# An antibody Fv against the antirestriction protein ArdR

The starting design is an antibody Fv modelled against the bacterial antirestriction protein ArdR. All structures and changes in binding described here are computed, not measured.

Target: MDLKTMIDDASRYREQEALVGKGGVVVFFEGEVQGWVNQLRNPEHWRPGCIAIDERGRTWTTIAGSERDGALMWLANHEL

Starting design: VH: QITLKESGPTLVKPTQTLTLTCTFSGFSLSEENVTNSWIRQPPGKALEWLASILLDDKKAYNPSLKSRLTVTKDTSKNQVVLTMTNMDPVDTATYYCARLDFQAGTYWGQGTLVTVSS VL: DIQMTQSPSSLSTSVGDRVTITCRASQDVLRFLAWYQQKPGKAPKLLIYDIKRLASGVASRFSGSGSGTDFTFTISSLQPEDVATYFCQQLLRTPFTFGQGTKLEIK

Predicted complex (target, then binder):
């Protein structure tokens, strides 16, 4: 997956859905937009391997856990 | 400079509980929340991940060992502690603690060999 | 569990040669693929994370590539100090499994 492409796609998704300036994150799985949420929480509601992107281009990935149980955490990719 | 050091017994008897401590230097667990992992390596065999304390303080355990493992964090002592119950000779291995950093790399302690024998 | 299978199990080659080691994951691990070097009696040392990013202080002769389930670790020109066992690890899903290792020796 090309992160730059997903950042561009997130911006287009926000424009299409009237979400510009609304904060939150656009969530991707396998390069496809899954939706928007107002904040990162409940990693167990997401399968491991989702990528969230905010309006500043910061990213997080759901990791650990399993397909059945969902992920254990949102890992920040931009800084630790 | 960040360093990690494992400490604890080097010889335990079968059925005993192993307690290992990982002491961090070069940063403070109270000021930074980092992922810490315990990994072991039986002599001549592959590395096996045991447990982690993740960034949100959630704990993850290897499912094959989950009933025997507990990890805890003591920020006042700058330590992470592994407890493993009901030790058996097959658990003889070098035990490592590691700091997992997905953007700057992982730091490992030097390891401590734990022998389980009568 | 995600299984990590390395190939070859051992390799003997000459100083200056190009070395290639492969790692196959039983499931897609995204970017969460790391390579380690371990010398006898020592802790593993991280060489590469996120498939292809060099860890701090690691020589530029080491590189990684691949995607999805198939990954390659390369030493462009083998040096005497590179005699070690090399491991891959996936870090996407628990348990965070390691490959069985590839022992590298010099002829």
């Amino acid at each position: 997956m090309d992160l730059k492409t997903m950042i561009d796609d997130a911006s287009r998704y926000r424009e299409q859905e009237a979400l510009v300036g609304k904060g939150g994150v656009v969530v991707f799985f396998e390069g496809e937009v899954q939706g928007w949420v107002n904040q990162l929480r409940n990693p167990e509601h997401w399968r491991p391997g989702c990528i969230a992107i905010d309006e500043r281009g910061r990213t997080w990935t759901t990791i650990a856990g399993s397909e059945r149980d969902g992920a254990l955490m949102w890992l920040a990719n931009h800084e630790l | 400079q960040i360093t990690l050091k494992e400490s604890g017994p080097t010889l335990v008897k079968p059925t005993q509980t192993l307690t290992l401590t990982c002491t961090f230097s070069g940063f403070s667990l109270s000021e930074e929340n980092v992922t810490n992992s315990w990994i072991r390596q039986p002599p001549g065999k592959a590395l096996e991940w045991l447990a982690s304390i993740l960034l949100d303080d959630k704990k993850a355990y290897n499912p094959s060992l989950k009933s025997r493992l507990t990890v805890t964090k003591d920020t006042s002592k700058n330590q992470v502690v592994l407890t493993m119950t009901n030790m058996d000779p097959v658990d003889t291995a070098t035990y490592y603690c590691a700091r997992l950093d997905f953007q700057a790399g992982t730091y490992w302690g030097q390891g401590t060999l734990v022998t389980v024998s009568s | 569990d995600i299984q990590m299978t390395q190939s070859p199990s051992s390799l003997s080659t000459s100083v200056g040669d190009r070395v290639t080691i492969t790692c196959r994951a039983s499931q897609d691990v995204l970017r969460f693929l790391a390579w380690y070097q371990q010398k006898p009696g020592k802790a593993p040392k991280l060489l590469i994370y996120d498939i292809k990013r060099l860890a701090s202080g690691v020589a530029s002769r080491f590189s990684g590539s691949g995607s999805g389930t198939d990954f390659t670790f390369t030493i462009s020109s083998l040096q005497p100090e590179d005699v070690a066992t090399y491991f891959c690890q996936q870090l996407l899903r628990t348990p965070f499994t390691f490959g069985q290792g590839t022992k590298l020796e010099i002829k």

Residues are numbered sequentially along each chain. The Fv sits on strands bearing the target's hydrophobic I63, L72, M73 and L75. Heavy F102 and light F32 share I63 and L75, while CDR-H2 covers L72 and M73. CDR-L3 lies along target P48, G49, A64 and G65, and polar contacts line the rim.

Each candidate is compared with the reference, the best design so far, which is initially the starting design.

## CDR-H2 and CDR-L1

The first candidate carries heavy K58W. The lysine forms a salt bridge with target E44 and a hydrogen bond to the backbone of target L72. The swap is predicted to be strongly deleterious, and the complex can no longer be modelled with confidence. A likely reason is that tryptophan removes the charge and puts a rigid ring where a slender chain fits.

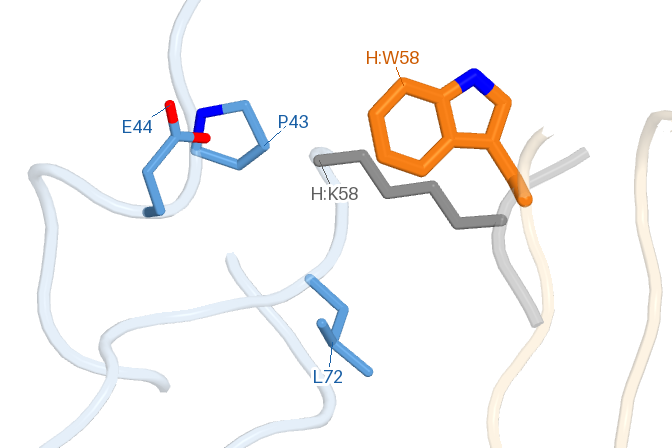
Heavy K58W, laid onto the reference pose near target P43, E44 and L72, with the old side chain gray, the new one orange and target residues blue. Throughout, dashed lines are the polar contacts of just the one model drawn; the description keeps to bonds found in a majority of the models.

Light F32N replaces a ring that rests against target T61, I63 and L75. Predicted affinity is lower, and no reliable pose emerges. The small, polar asparagine probably cannot cover this largely nonpolar patch.

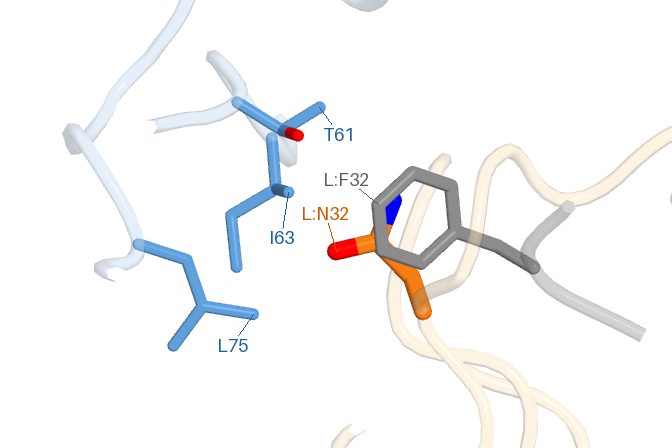
Light F32N with target T61, I63 and L75.

## The CDR3 loops and CDR-L2

Heavy T106Y changes a CDR-H3 residue that has no lasting contact with the target. The swap is predicted to be beneficial and enters the reference. The tyrosine makes no steady contact either, but light R53 gains a salt bridge with target E79. The effect may be indirect, through loop shape or the pairing of the two chains.

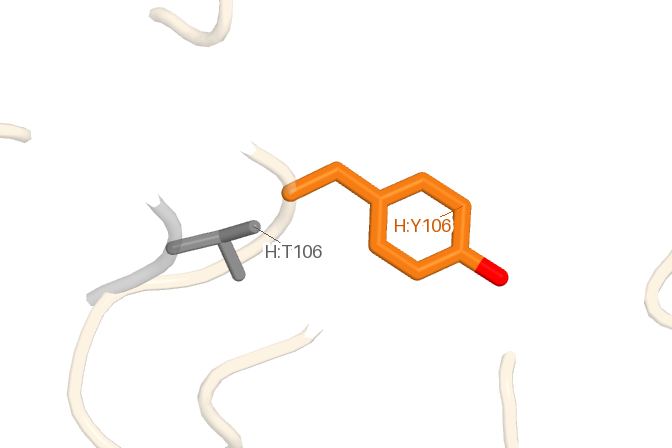
Heavy T106Y, with no target residue close enough to draw.

Light L92 touches target G49 and I63, and its backbone hydrogen-bonds to that of target A64. With L92W, predicted affinity is far lower, and the placement of the Fv becomes uncertain. Where two backbones approach so closely, there may be no room for an indole ring.

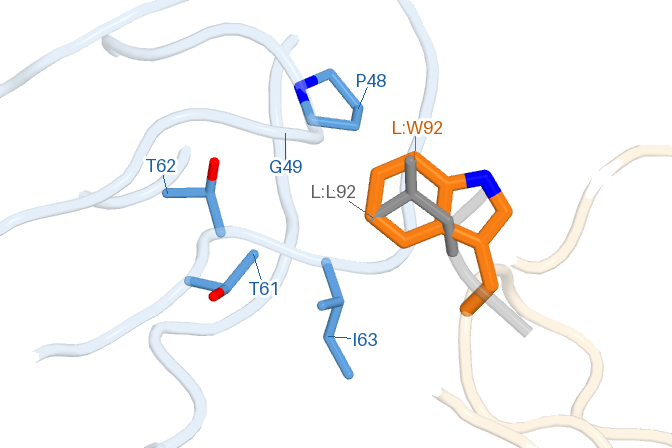
Light L92W with target P48, G49, T61, T62 and I63.

Light R53I replaces the CDR-L2 arginine now paired with target E79. The swap is predicted to be neutral, so the reference keeps arginine. Isoleucine finds no consistent partner, which suggests that the salt bridge is worth little and does not explain the gain from heavy T106Y.

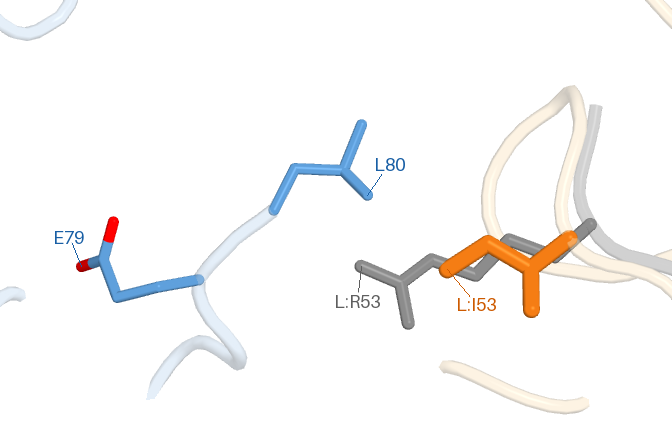
Light R53I near target E79 and L80.

Heavy F102W enlarges the ring lying on target I63 and L75. Predicted affinity is about the same, and phenylalanine stays. Tryptophan touches the same residues, so this site appears to accept extra bulk without rewarding it.

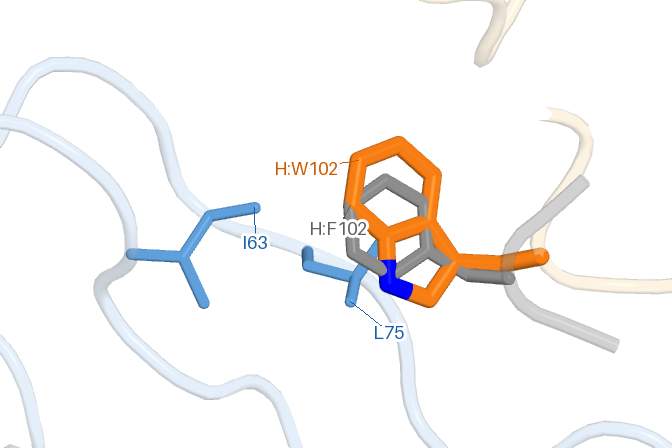
Heavy F102W with target I63 and L75.

Light L92T returns to the leucine beside target G49, I63 and A64. This candidate is far inferior by the score and yields no trustworthy pose. Threonine is shorter, polar and branched next to the backbone. Taken with the tryptophan result, this suggests that the site needs both leucine's shape and its hydrophobicity.

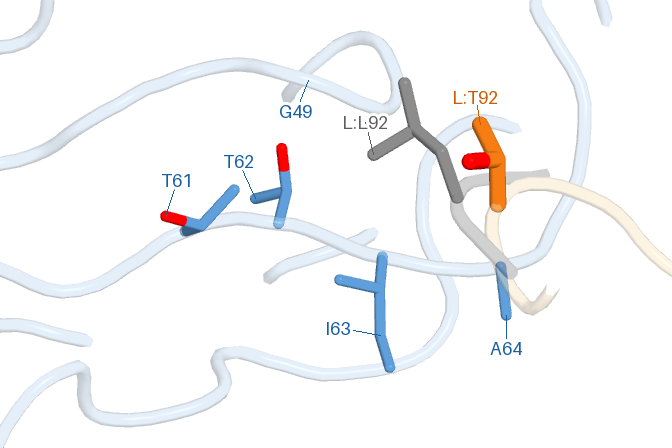
Light L92T with target G49, T61, T62, I63 and A64.

Next comes light R93S. The arginine lies against target P48, hydrogen-bonds to its backbone and pairs with target E67, while sitting near the positive target R47. The swap is predicted to be helpful and joins heavy T106Y in the reference. Serine still touches P48, as light L92 now does. Light R31 reaches target L80, and light R53 loses its salt bridge. Relief of repulsion from R47 may outweigh the lost polar bonds.

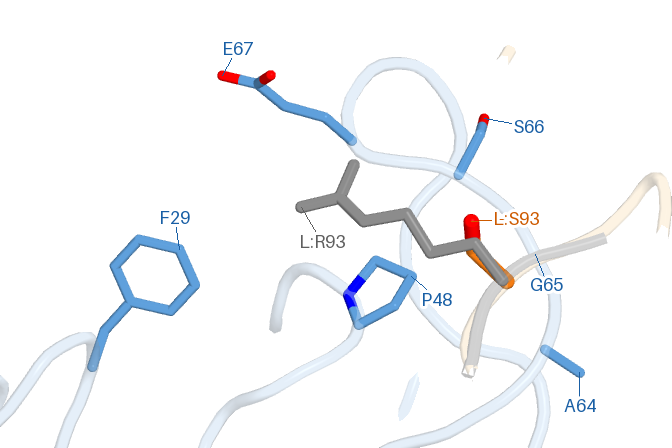
Light R93S with target P48, A64, G65, S66 and E67.

## The target's strands and their polar rim

Light R31 hydrogen-bonds to target N77 and leans on target L80. Reversing its charge with R31D is predicted to be very harmful. Aspartate holds no stable contact, probably because it is short and its side chain cannot donate a hydrogen bond. The target's acidic E79 might also repel it.

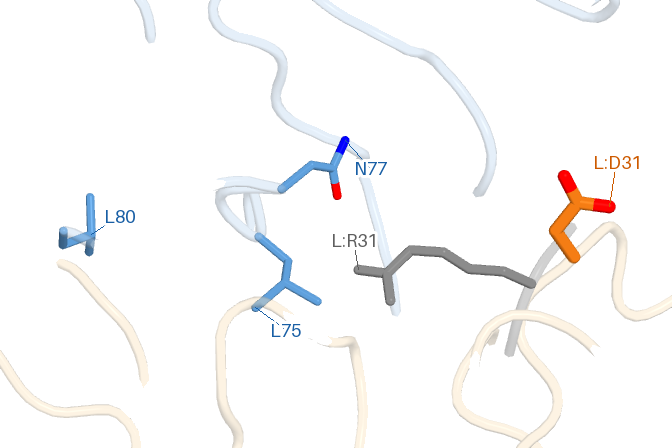
Light R31D near target L75, N77 and L80.

Heavy L54I moves the branch point of a side chain that contacts target L72 and M73. The candidate is inferior by the score. Isoleucine keeps both partners, although light R31 loses touch with target L80. The different branching may shift how the Fv sits.

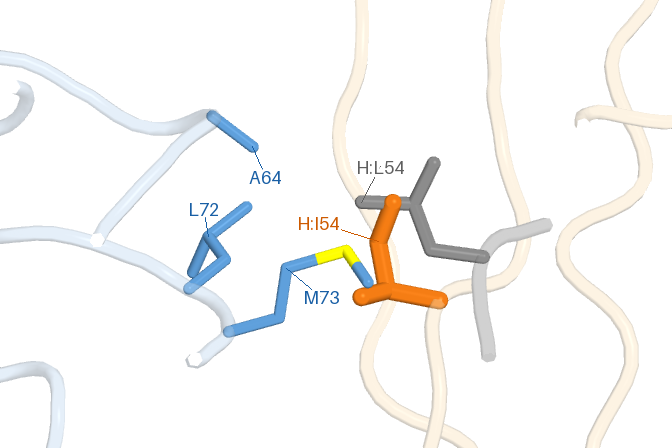
Heavy L54I with target A64, L72 and M73.

Heavy Q103R alters a glutamine with no persistent target contact in the current reference. The swap is predicted to be harmless, but brings no gain and is not kept. Arginine hydrogen-bonds to the backbone of target A76, which perhaps only repays the cost of displacing water and ordering a long side chain.

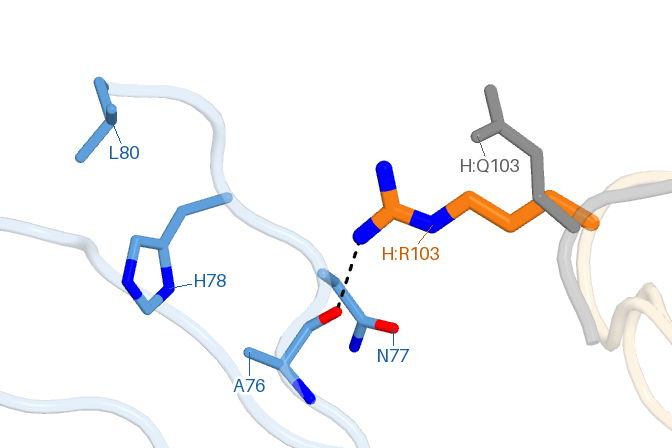
Heavy Q103R near target A76, N77, H78 and L80.

Light F32W puts a larger aromatic in place of the ring on target T61, I63 and L75. Predicted affinity is lower. Tryptophan retains those neighbours, but light R31 loses its hydrogen bond to target N77. Since asparagine also falls short, the position seems to need a nonpolar ring compact enough to leave its neighbour undisturbed.

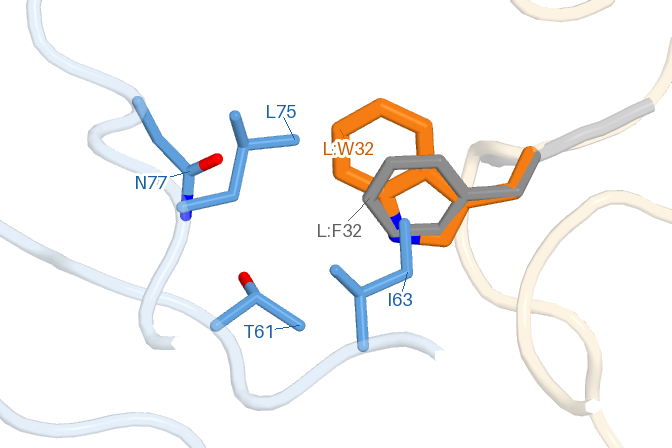
Light F32W with target T61, I63, L75 and N77.

## Around target M73 and G49

Heavy L55Y replaces a leucine that touches target M73. The candidate is superior by the score and becomes the reference. Tyrosine has no steady target contact, while heavy N33 now meets target L75 and light R31 leaves target L80. A small rearrangement may be responsible, but the contacts do not clearly explain the gain.

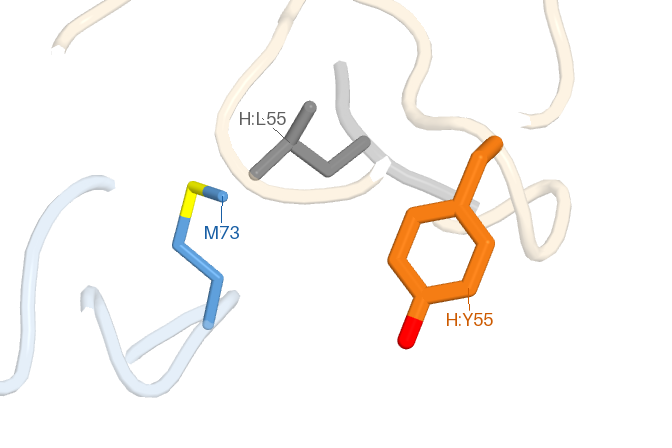
Heavy L55Y beside target M73.

Heavy T35, in CDR-H1, only grazes target M73. Swapping it as T35Y is predicted to be deleterious. Tyrosine reaches target I63, A64 and M73, and heavy N33 also meets M73, but heavy Q103 loses a hydrogen bond that it makes in this reference to the backbone of target A76. The ring may add contacts at the price of crowding the interface.

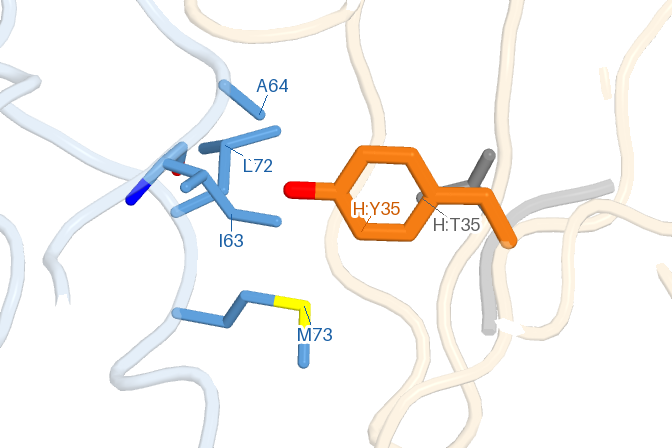
Heavy T35Y with target I63, A64, L72 and M73.

Light L30Q puts an amide where leucine rests on target G49. Predicted affinity is essentially unchanged, and leucine remains. Glutamine hydrogen-bonds to the backbone of G49, apparently an even trade for the nonpolar contact.

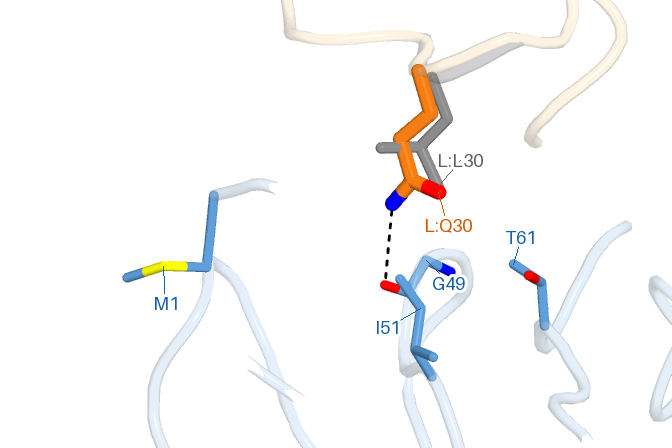
Light L30Q with target M1, G49, I51 and T61.

Heavy A60I enlarges an alanine that just brushes target L72. The swap is predicted to be strongly harmful, so the reference stands. Isoleucine packs against L72, and heavy Q103 touches target H78. These contacts do not account for so large a loss, though the added bulk may strain the fit of CDR-H2.

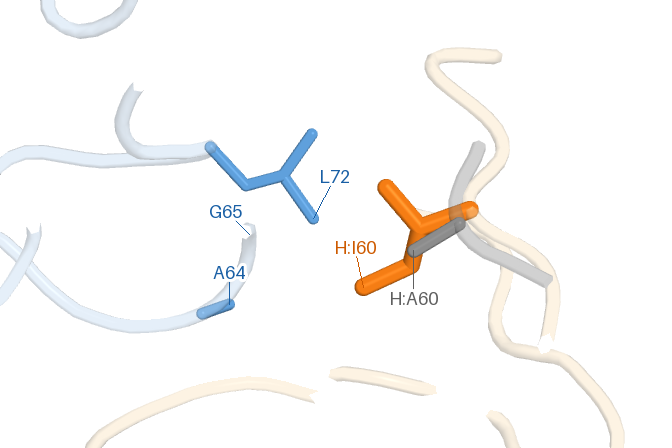
Heavy A60I near target A64, G65 and L72.

## The interface as a whole

The best design combines heavy L55Y/T106Y with light R93S. Its predicted affinity is far higher than that of the starting design, and its interface is modelled with confidence.

Final design: VH: QITLKESGPTLVKPTQTLTLTCTFSGFSLSEENVTNSWIRQPPGKALEWLASILYDDKKAYNPSLKSRLTVTKDTSKNQVVLTMTNMDPVDTATYYCARLDFQAGYYWGQGTLVTVSS VL: DIQMTQSPSSLSTSVGDRVTITCRASQDVLRFLAWYQQKPGKAPKLLIYDIKRLASGVASRFSGSGSGTDFTFTISSLQPEDVATYFCQQLLSTPFTFGQGTKLEIK

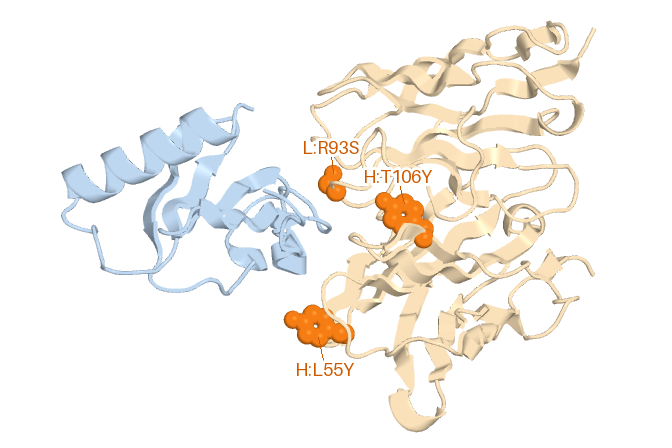
The final complex, with the target pale blue, the binder pale orange and side chains that differ from the start as orange spheres.

The predictions favor a closely fitted hydrophobic cover over target I63, L72, M73 and L75: phenylalanine at light 32, leucine at heavy 54, and phenylalanine or tryptophan at heavy 102. They also favor leucine at light 92, whose backbone, with that of light T94, bonds to target A64 and G65.

At the rim, they favor long, positive hydrogen-bond donors at heavy 58 and light 31, reaching the target's L72 backbone and N77 respectively. Serine is preferred to arginine at light 93, near target R47, while light 30, light 53 and heavy 103 tolerate the swaps tried. Tyrosine is favored at heavy 55 and 106, even without steady target contact.

The predictions argue against extra bulk at heavy 35 and 60, tryptophan at heavy 58, an acid at light 31, and either tryptophan or a small polar residue at light 32 and 92. On this surface, they appear to reward fit more than added contact.